The starting design is a 79-residue minibinder that rests two of its helices against an ASCH domain-containing protein from Campylobacter. Nothing here is measured: every structure and every effect on binding is a computed prediction.

Target sequence: MNLEEKIKILTAYEEGKTIETYYRSEGKWCKINQDVWDFEDGTYRVKSDRDTKFKVGDTLVFKDSEEGLCPMTYTITDIDETNYKFEYTSPTAIEEVDKDFINERDVLWYFEIYDYISKEYSMYPKRITRAELEKEYASKHDTFRWKPIYALGFKLKEN

Starting design: GEVVTPLDVERLIKRYAPKIVDEESAYETFAKMKEELREMLERVRDEDSRDLLEYALRHLDEVEPVAVEHYRAEAEAAQ

Computed backbone of the complex, before any changes:
């Protein structure tokens, strides 16, 4: 590796990005586990960190399922240079997913609320995003739980 | 094709969803969606496409009674 390439790798590492090295014994790229560099014999790369709309762990719904009963959900397990990968699904092109899907945290659900103290269920009185509801209940997480009422579907926020 | 993605499944559901307008059409439409998904399952060879189609079929089995009850309740309320 030339000096410019070495600086790029070390800079990315200090920034917290994932660095991989090629293991000839495994025939594949593996995440480095230690701060030991061998630029004379080792081969390194920055794991691709695409600037994607969604991240690993995000759970998505299809935008056109708005108001549909019990919409399917898709949880991202991995992202490569061209695809999202979902739990139980084939890889799907990033551009297509970014266009047609939305994070379930950002759509408007009705929520069922359970109060562990009173042991009563209630319905939050309006559609709200999971993100906004979590902010409202931030100081009460230990005594309440909430769950979307999937049977009523979701609405998209209007612009 | 031999590979099925979430978009393929969602487009199928979107194509059928407008046909569900009452209890009778709900039963009929769910049956047609499942039949089409089962036909796709017979044609795919990769594990990921198989897993997605099986997920979709389980999902439709869980949703059908919810949808039927919804339309049944709407019909009763309209009387």
């Amino acid at each position: 590796m030339n000096l410019e390439e070495k600086i790029k790798i070390l800079t990315a590492y200090e920034e917290g990005k994932t660095i991989e090295t090629y293991y000839r014994s495994e025939g594949k790229w593996c995440k480095i586990n230690q701060d030991v560099w061998d630029f004379e014999d080792g081969t390194y790369r920055v794991k691709s960190d695409r600037d994607t709309k969604f991240k690993v762990g995000d759970t998505l719904v299809f935008k056109d399922s708005e108001e549909g009963l019990c919409p399917m959900t898709y949880t991202i397990t991995d992202i490569d240079e061209t695809n999202y990968k979902f739990e139980y699904t084939s890889p799907t092109a990033i551009e297509e997913v970014d266009k047609d899907f939305i994070n379930e945290r950002d759509v408007l659900w009705y929520f069922e609320i359970y109060d562990y103290i009173s042991k009563e269920y209630s319905m939050y009185p309006k559609r709200i995003t999971r993100a906004e509801l979590e902010k409202e209940y931030a100081s009460k997480h230990d005594t309440f739980r909430w769950k979307p009422i999937y049977a009523l579907g979701f609405k998209l926020k209007e612009n | 094709g031999e590979v099925v993605t979430p978009l393929d499944v969602e487009r199928l559901i979107k194509r059928y969803a407008p046909k569900i307008v009452d209890e009778e059409s709900a039963y009929e439409t769910f049956a047609k969606m499942k039949e089409e998904l089962r036909e796709m399952l017979e044609r795919v060879r990769d594990e990921d496409s198989r897993d997605l189609l099986e997920y979709a079929l389980r999902h439709l089995d869980e949703v059908e009674p919810v949808a039927v009850e919804h339309y049944r309740a709407e019909a009763e309320a309209a009387q």

On binder helix 1, P6 lies against the target's Y74, F86 and T89, and L7 against its E96, D100 and F101. Further along, E10 hydrogen-bonds to target S65 and Y74, and K14 forms a salt bridge with target D64. Binder helix 3 follows two target loops: D48, S49, D51 and L52 meet the stretch from Y88 to S90, while Y55, A56, H59 and V63 meet the stretch from C70 to T73.

Each mutant is made from, and compared with, the parent, meaning the best design so far. Changes are always in the binder.

## Mutant 1: L52→V

L52→V is likely to be very detrimental to binding, relative to the parent. L52 rests on target T89 and shares a backbone-to-backbone hydrogen bond with Y88. With valine, the binder has no reliable predicted placement. Valine is shorter and branches next to the backbone, so it may reach the target poorly or unsettle the helix.

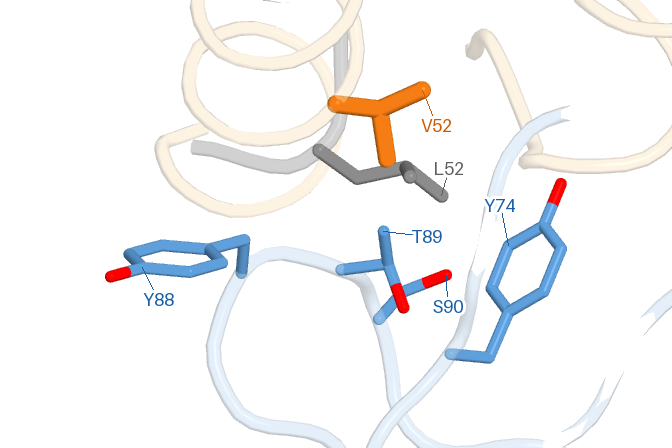
L52→V near target Y88, T89 and S90, with the old side chain gray, the new one orange and target residues blue. Only one of the repeated predictions is pictured each time, with dashes for its possible hydrogen bonds; only those that persist from model to model count as bonds in the text.

## Mutant 2: L7→D, E10→D, Y55→E

Together, L7→D, E10→D and Y55→E sharply weaken predicted affinity, and the docking becomes uncertain. L7→D puts a negative charge where leucine lay beside the target's acidic E96 and D100, so repulsion is plausible. But E10→D also shortens a hydrogen-bonding side chain, and Y55→E removes a ring from target M72, so no one change can be blamed.

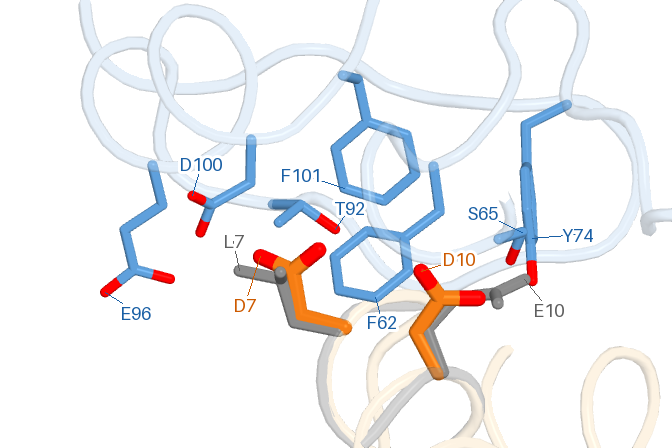
L7→D and E10→D, laid onto the parent's pose, near target F62, Y74, E96, D100 and F101.

## Mutant 3: A56→N

A56→N against the parent gives a large predicted binding advantage to the parent. A56 sets its methyl group against target M72, whereas the mutant finds no dependable pose. The spot probably has little room for a larger, polar side chain.

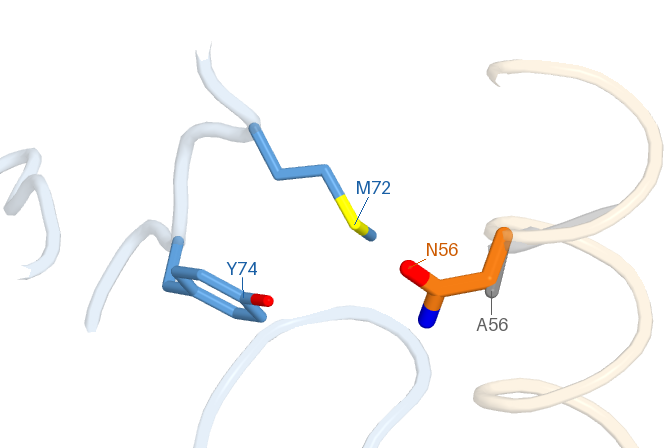
A56→N, laid onto the parent's pose, beside target M72 and Y74.

## Mutant 4: T5→N, P6→Y, Y55→L

With T5→N, P6→Y and Y55→L, the mutant is predicted to be a weaker binder than the parent. N5 loses threonine's faint contact with the target. Y6 keeps target Y74, reaches F62 and F101 and hydrogen-bonds to E96, but leaves F86 and T89. L55 stays on target M72 and meets Y88, without tyrosine's hydrogen bond to the T73 backbone.

The binder shifts, pulling L7 off target E96 and D100. The new contacts evidently fail to compensate, though the three changes cannot be separated.

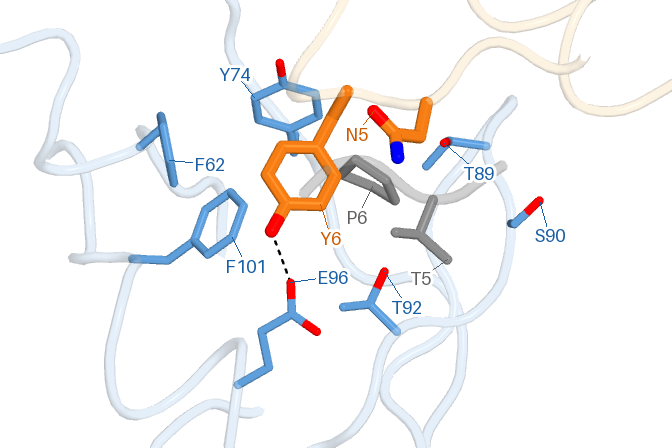
P6→Y and T5→N near target F62, Y74, T89, E96 and F101.

## Mutant 5: L52→R

Judged against the parent, the L52→R mutant's predicted hold on the target is about as firm. Arginine gives up leucine's contacts with target Y88 and T89 and hydrogen-bonds to the backbone of P91. The pose adjusts, and binder D48 gains a hydrogen bond to target S90. Unlike valine, a long, flexible side chain can apparently find substitute contacts here. The parent is kept.

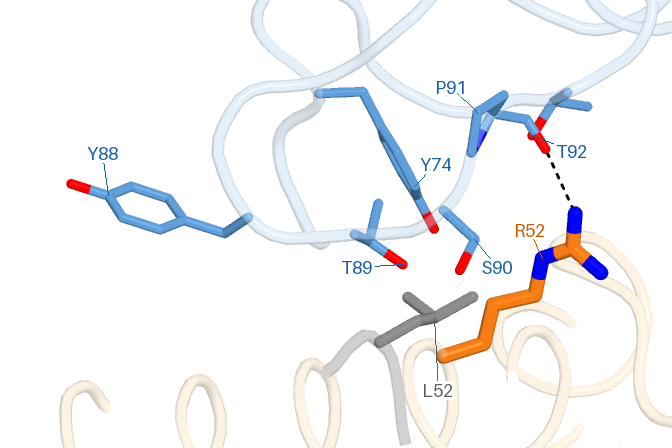
L52→R beside target Y88, T89, S90 and P91.

## Mutant 6: D48→L

D48→L is likely to be detrimental to binding. Leucine touches target T89 and S90 just as aspartate does, but binder S49 loses its hydrogen bond to S90 and L7 loses target D100. The local contacts explain little. Aspartate often stabilizes the beginning of a helix, and may do so here in helix 3.

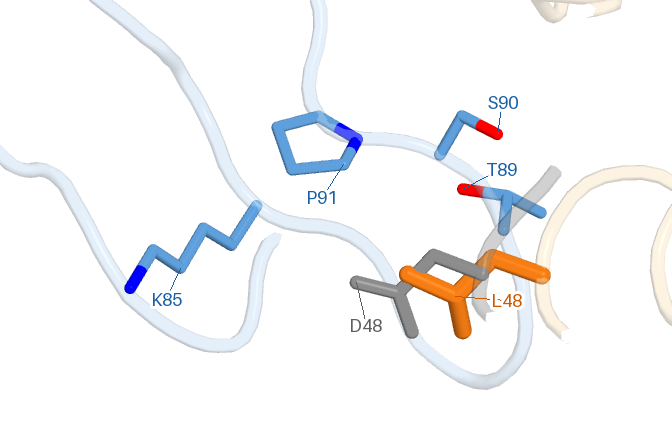
D48→L beside target T89, S90 and P91.

## Mutant 7: V9→L, D48→I, V66→I

The combination of V9→L, D48→I and V66→I greatly weakens predicted affinity. In the parent, V9 meets target M72, D48 meets T89 and S90, and V66 meets A151. The mutant cannot be placed with confidence. A hydrophobic residue at 48 again accompanies a loss, but the extra bulk at 9 or 66 could also contribute.

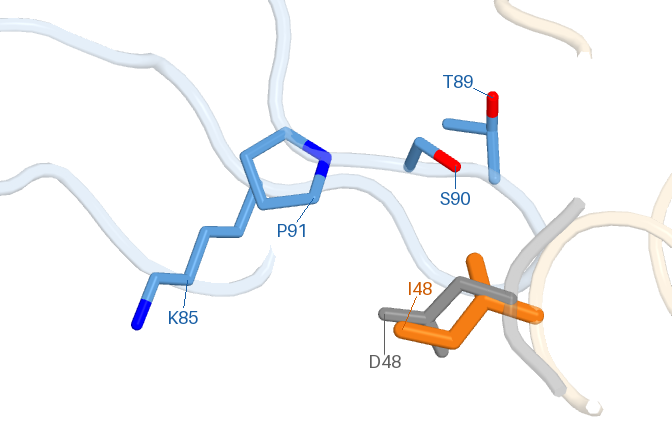
D48→I near target T89, S90 and P91.

## Mutant 8: P6→I

P6→I against the parent gives a large predicted binding advantage to the mutant. Isoleucine keeps proline's contacts with target Y74, F86 and T89 and extends to T92 and F101. Binder E10 now touches F101 too, although S49 loses its hydrogen bond to target S90.

The likely reason is that isoleucine fills this largely aromatic patch more completely than proline's compact ring. This mutant becomes the parent.

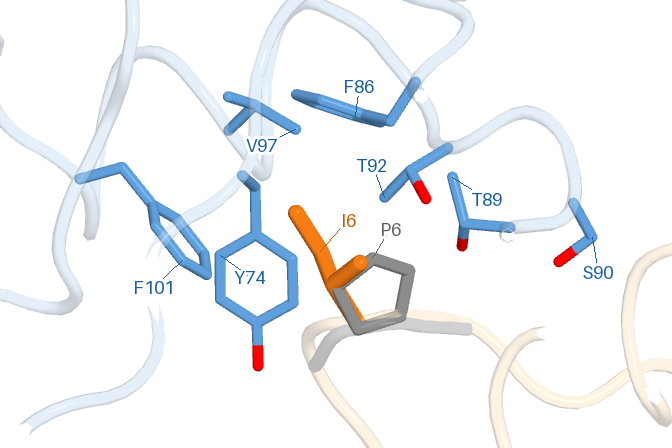
P6→I among target Y74, F86, T89, T92 and F101.

## Mutant 9: L7→E, D46→L, A56→S

Carrying L7→E, D46→L and A56→S, the mutant is expected to be a much weaker binder, and its position on the target is unresolved. An acid again replaces the leucine beside target E96 and D100, and a polar group again replaces the alanine on M72. Either could be costly. D46 only grazes target S90 in the parent, but its replacement cannot be ruled out as a cause.

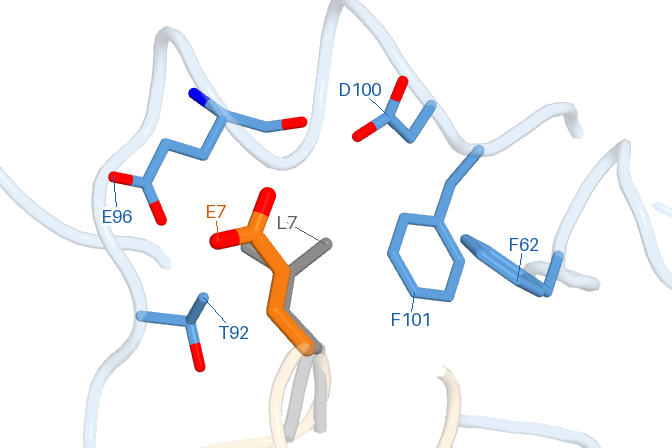
L7→E, laid onto the parent's pose, near target T92, E96, D100 and F101.

## Mutant 10: E10→L, S49→L, H59→Y

After E10→L, S49→L and H59→Y, the modelled hold on the target is far looser, with no trustworthy pose. Leucine cannot make E10's hydrogen bonds to target S65 and Y74. Tyrosine may be too large for the place where H59 bonds to the target's C70 backbone. S49 has only a marginal contact with target S90 to lose. The individual effects remain unknown.

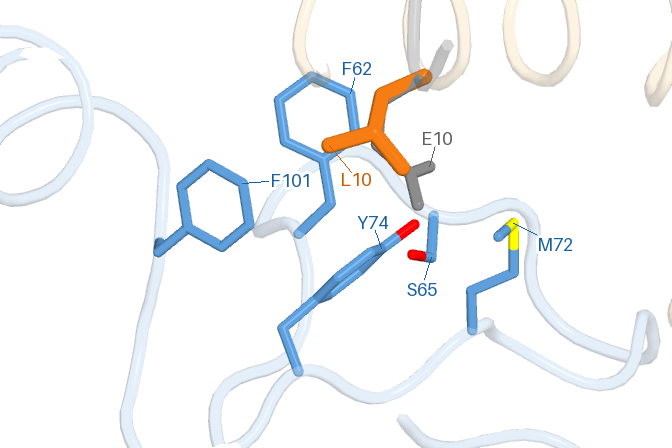
E10→L near target F62, S65, Y74 and F101.

## Mutant 11: K14→A, A17→S, Y55→R

Taken together, K14→A, A17→S and Y55→R are likely to be beneficial for binding. A14 gives up the salt bridge to target D64, while S17 reaches E66, where alanine had no lasting contact. R55 loses tyrosine's contact with target Y88 but keeps M72, Y74 and the hydrogen bond to the T73 backbone. Elsewhere, binder D46 and S49 gain hydrogen bonds to target S90.

Arginine's long stem and hydrogen-bonding tip seem able to stand in for tyrosine, though no single change can take the credit. All three are carried into the new parent.

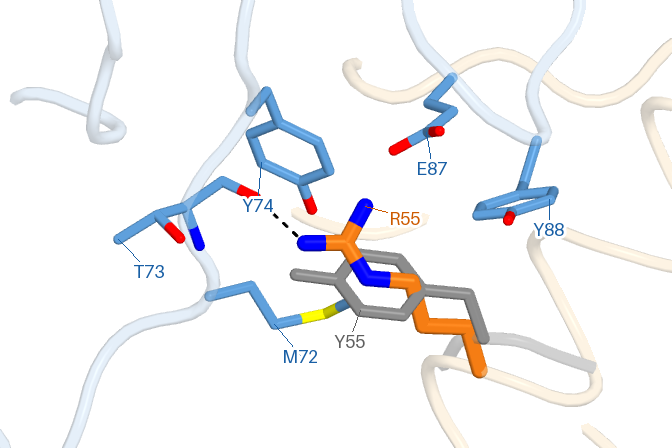
Y55→R beside target M72, T73, Y74 and Y88.

## Mutant 12: E10→M

E10→M strongly weakens predicted affinity. The parent's E10 lies against target F62, Y74 and F101 and hydrogen-bonds to Y74. Methionine might seem suited to those rings, yet no convincing complex emerges. Since it is similar in length to glutamate, the missing polar group is the likelier cause.

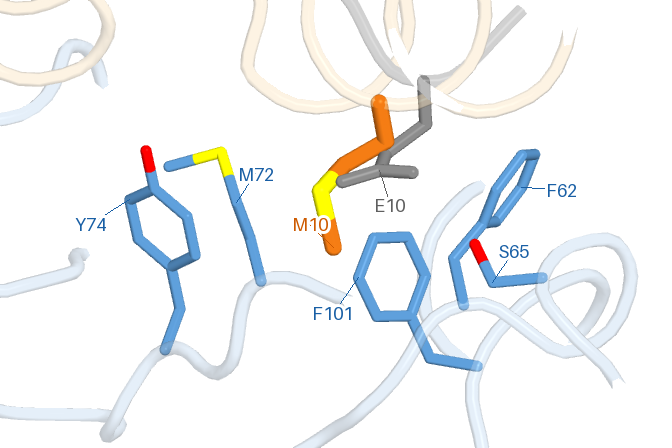
E10→M near target F62, Y74 and F101.

## Mutant 13: E10→S, D51→A, V63→S

Setting E10→S, D51→A and V63→S against the parent gives roughly a tie in predicted binding. S10 loses target F101 but keeps F62 and the hydrogen bond to Y74. A51 only brushes target Y88, and S63 trades L69 and C70 for A151. Binder I13 gains contacts with target C70 and M72, which may offset these losses.

Alongside the methionine result, this suggests that hydrogen bonding matters more than length at position 10. The parent stays.

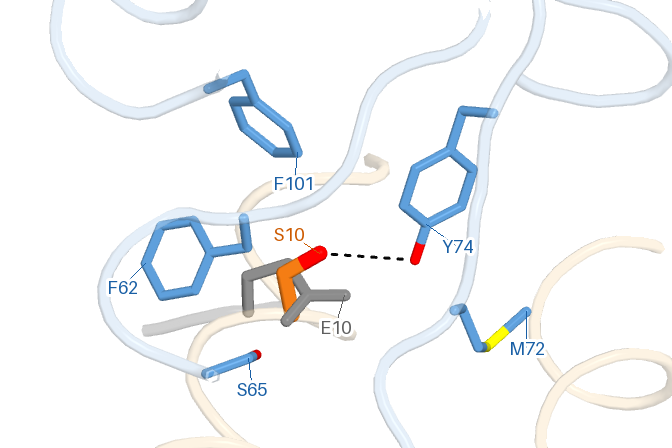
E10→S near target F62, Y74 and F101.

## Mutant 14: D46→Y, L52→M, R55→M

With D46→Y, L52→M and R55→M, the mutant is predicted to bind far more weakly. Each position loses a hydrogen bond to the target: 46 to S90, 52 to the Y88 backbone and 55 to the T73 backbone. The methionines still touch the target, but binder A56 comes off M72 and D51 off Y88. Nonpolar contact alone seems insufficient to seat helix 3, although the changes are not tested separately.

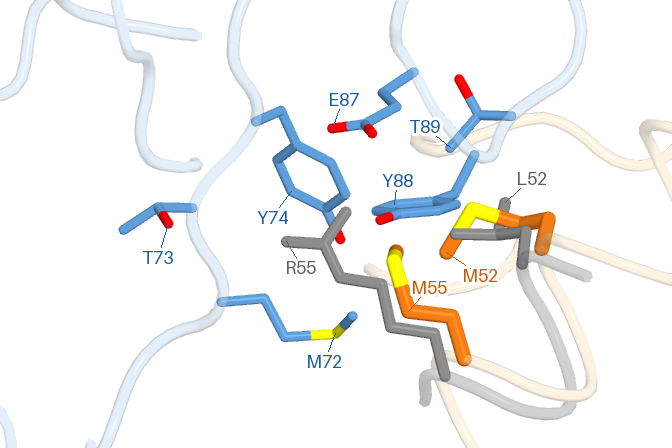
R55→M and L52→M near target M72, T73, Y74, Y88 and T89.

## Mutant 15: I6→P

Judged against the parent, the I6→P mutant's computed hold is much looser. Proline retains target Y74, F86 and T89 but loses T92 and F101, and binder L7 also leaves T92. This reversal of mutant 8, in a different background, supports the inference that filling the patch matters.

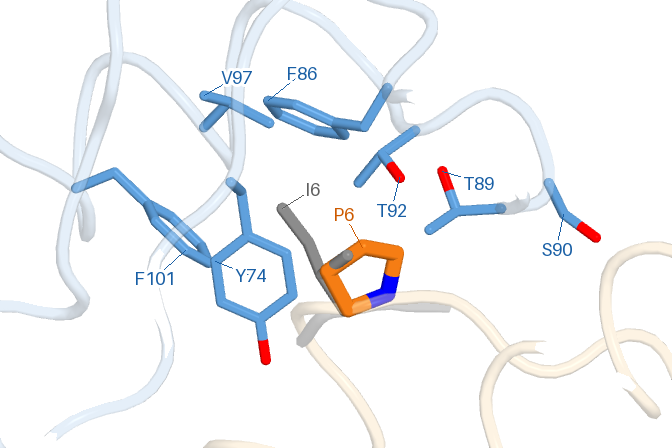
I6→P among target Y74, F86, T89, T92 and F101.

## Mutant 16: V9→L, R55→W, H59→R

V9→L, R55→W and H59→R are likely, as a group, to be very detrimental to binding. Position 9 stays at the fringe of the interface. W55 covers target M72, Y74 and Y88 but lacks the hydrogen bond to the T73 backbone. R59 keeps only target M72, losing P71 and the hydrogen bond to the C70 backbone.

On helix 1, L7 leaves target T92 and F101, and R11 loses its salt bridge to D100. The two backbone hydrogen bonds may help position the whole binder, but the cause is not isolated.

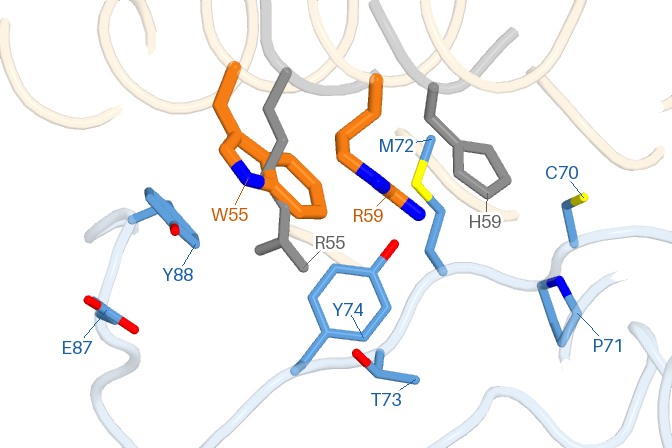
R55→W and H59→R beside target C70, P71, M72, T73, Y74 and Y88.

## What the target wants

The best design is mutant 11, which carries P6→I, K14→A, A17→S and Y55→R. It is predicted to bind far better than the starting design, with a confidently modelled interface.

Final design: GEVVTILDVERLIARYSPKIVDEESAYETFAKMKEELREMLERVRDEDSRDLLERALRHLDEVEPVAVEHYRAEAEAAQ

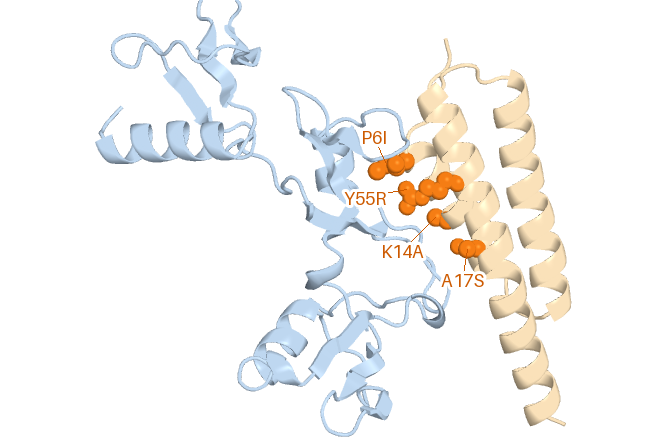
The final complex, with the target pale blue, the binder pale orange and the side chains that differ from the start as orange spheres.

On helix 1, the predictions most clearly favor isoleucine over proline at position 6, filling the patch around target Y74, F86 and F101. Position 10 appears to need a side chain that hydrogen-bonds to target Y74: glutamate serves, as does serine in the one combination tried. Leucine at 7 and R11's salt bridge to target D100 complete this side, while the bridge from K14 appears dispensable.

On helix 3, the predictions favor aspartate at 48, leucine or arginine at 52, and a small alanine at 56 against target M72. The best designs also keep hydrogen bonds to the target's loop backbone, from arginine or tyrosine at 55 to T73 and from histidine at 59 to C70.

Single changes argue against methionine at 10, leucine at 48, valine at 52 and asparagine at 56. Combined changes suggest, less firmly, avoiding acids at 7 and replacements at 55 or 59 that give up those backbone hydrogen bonds.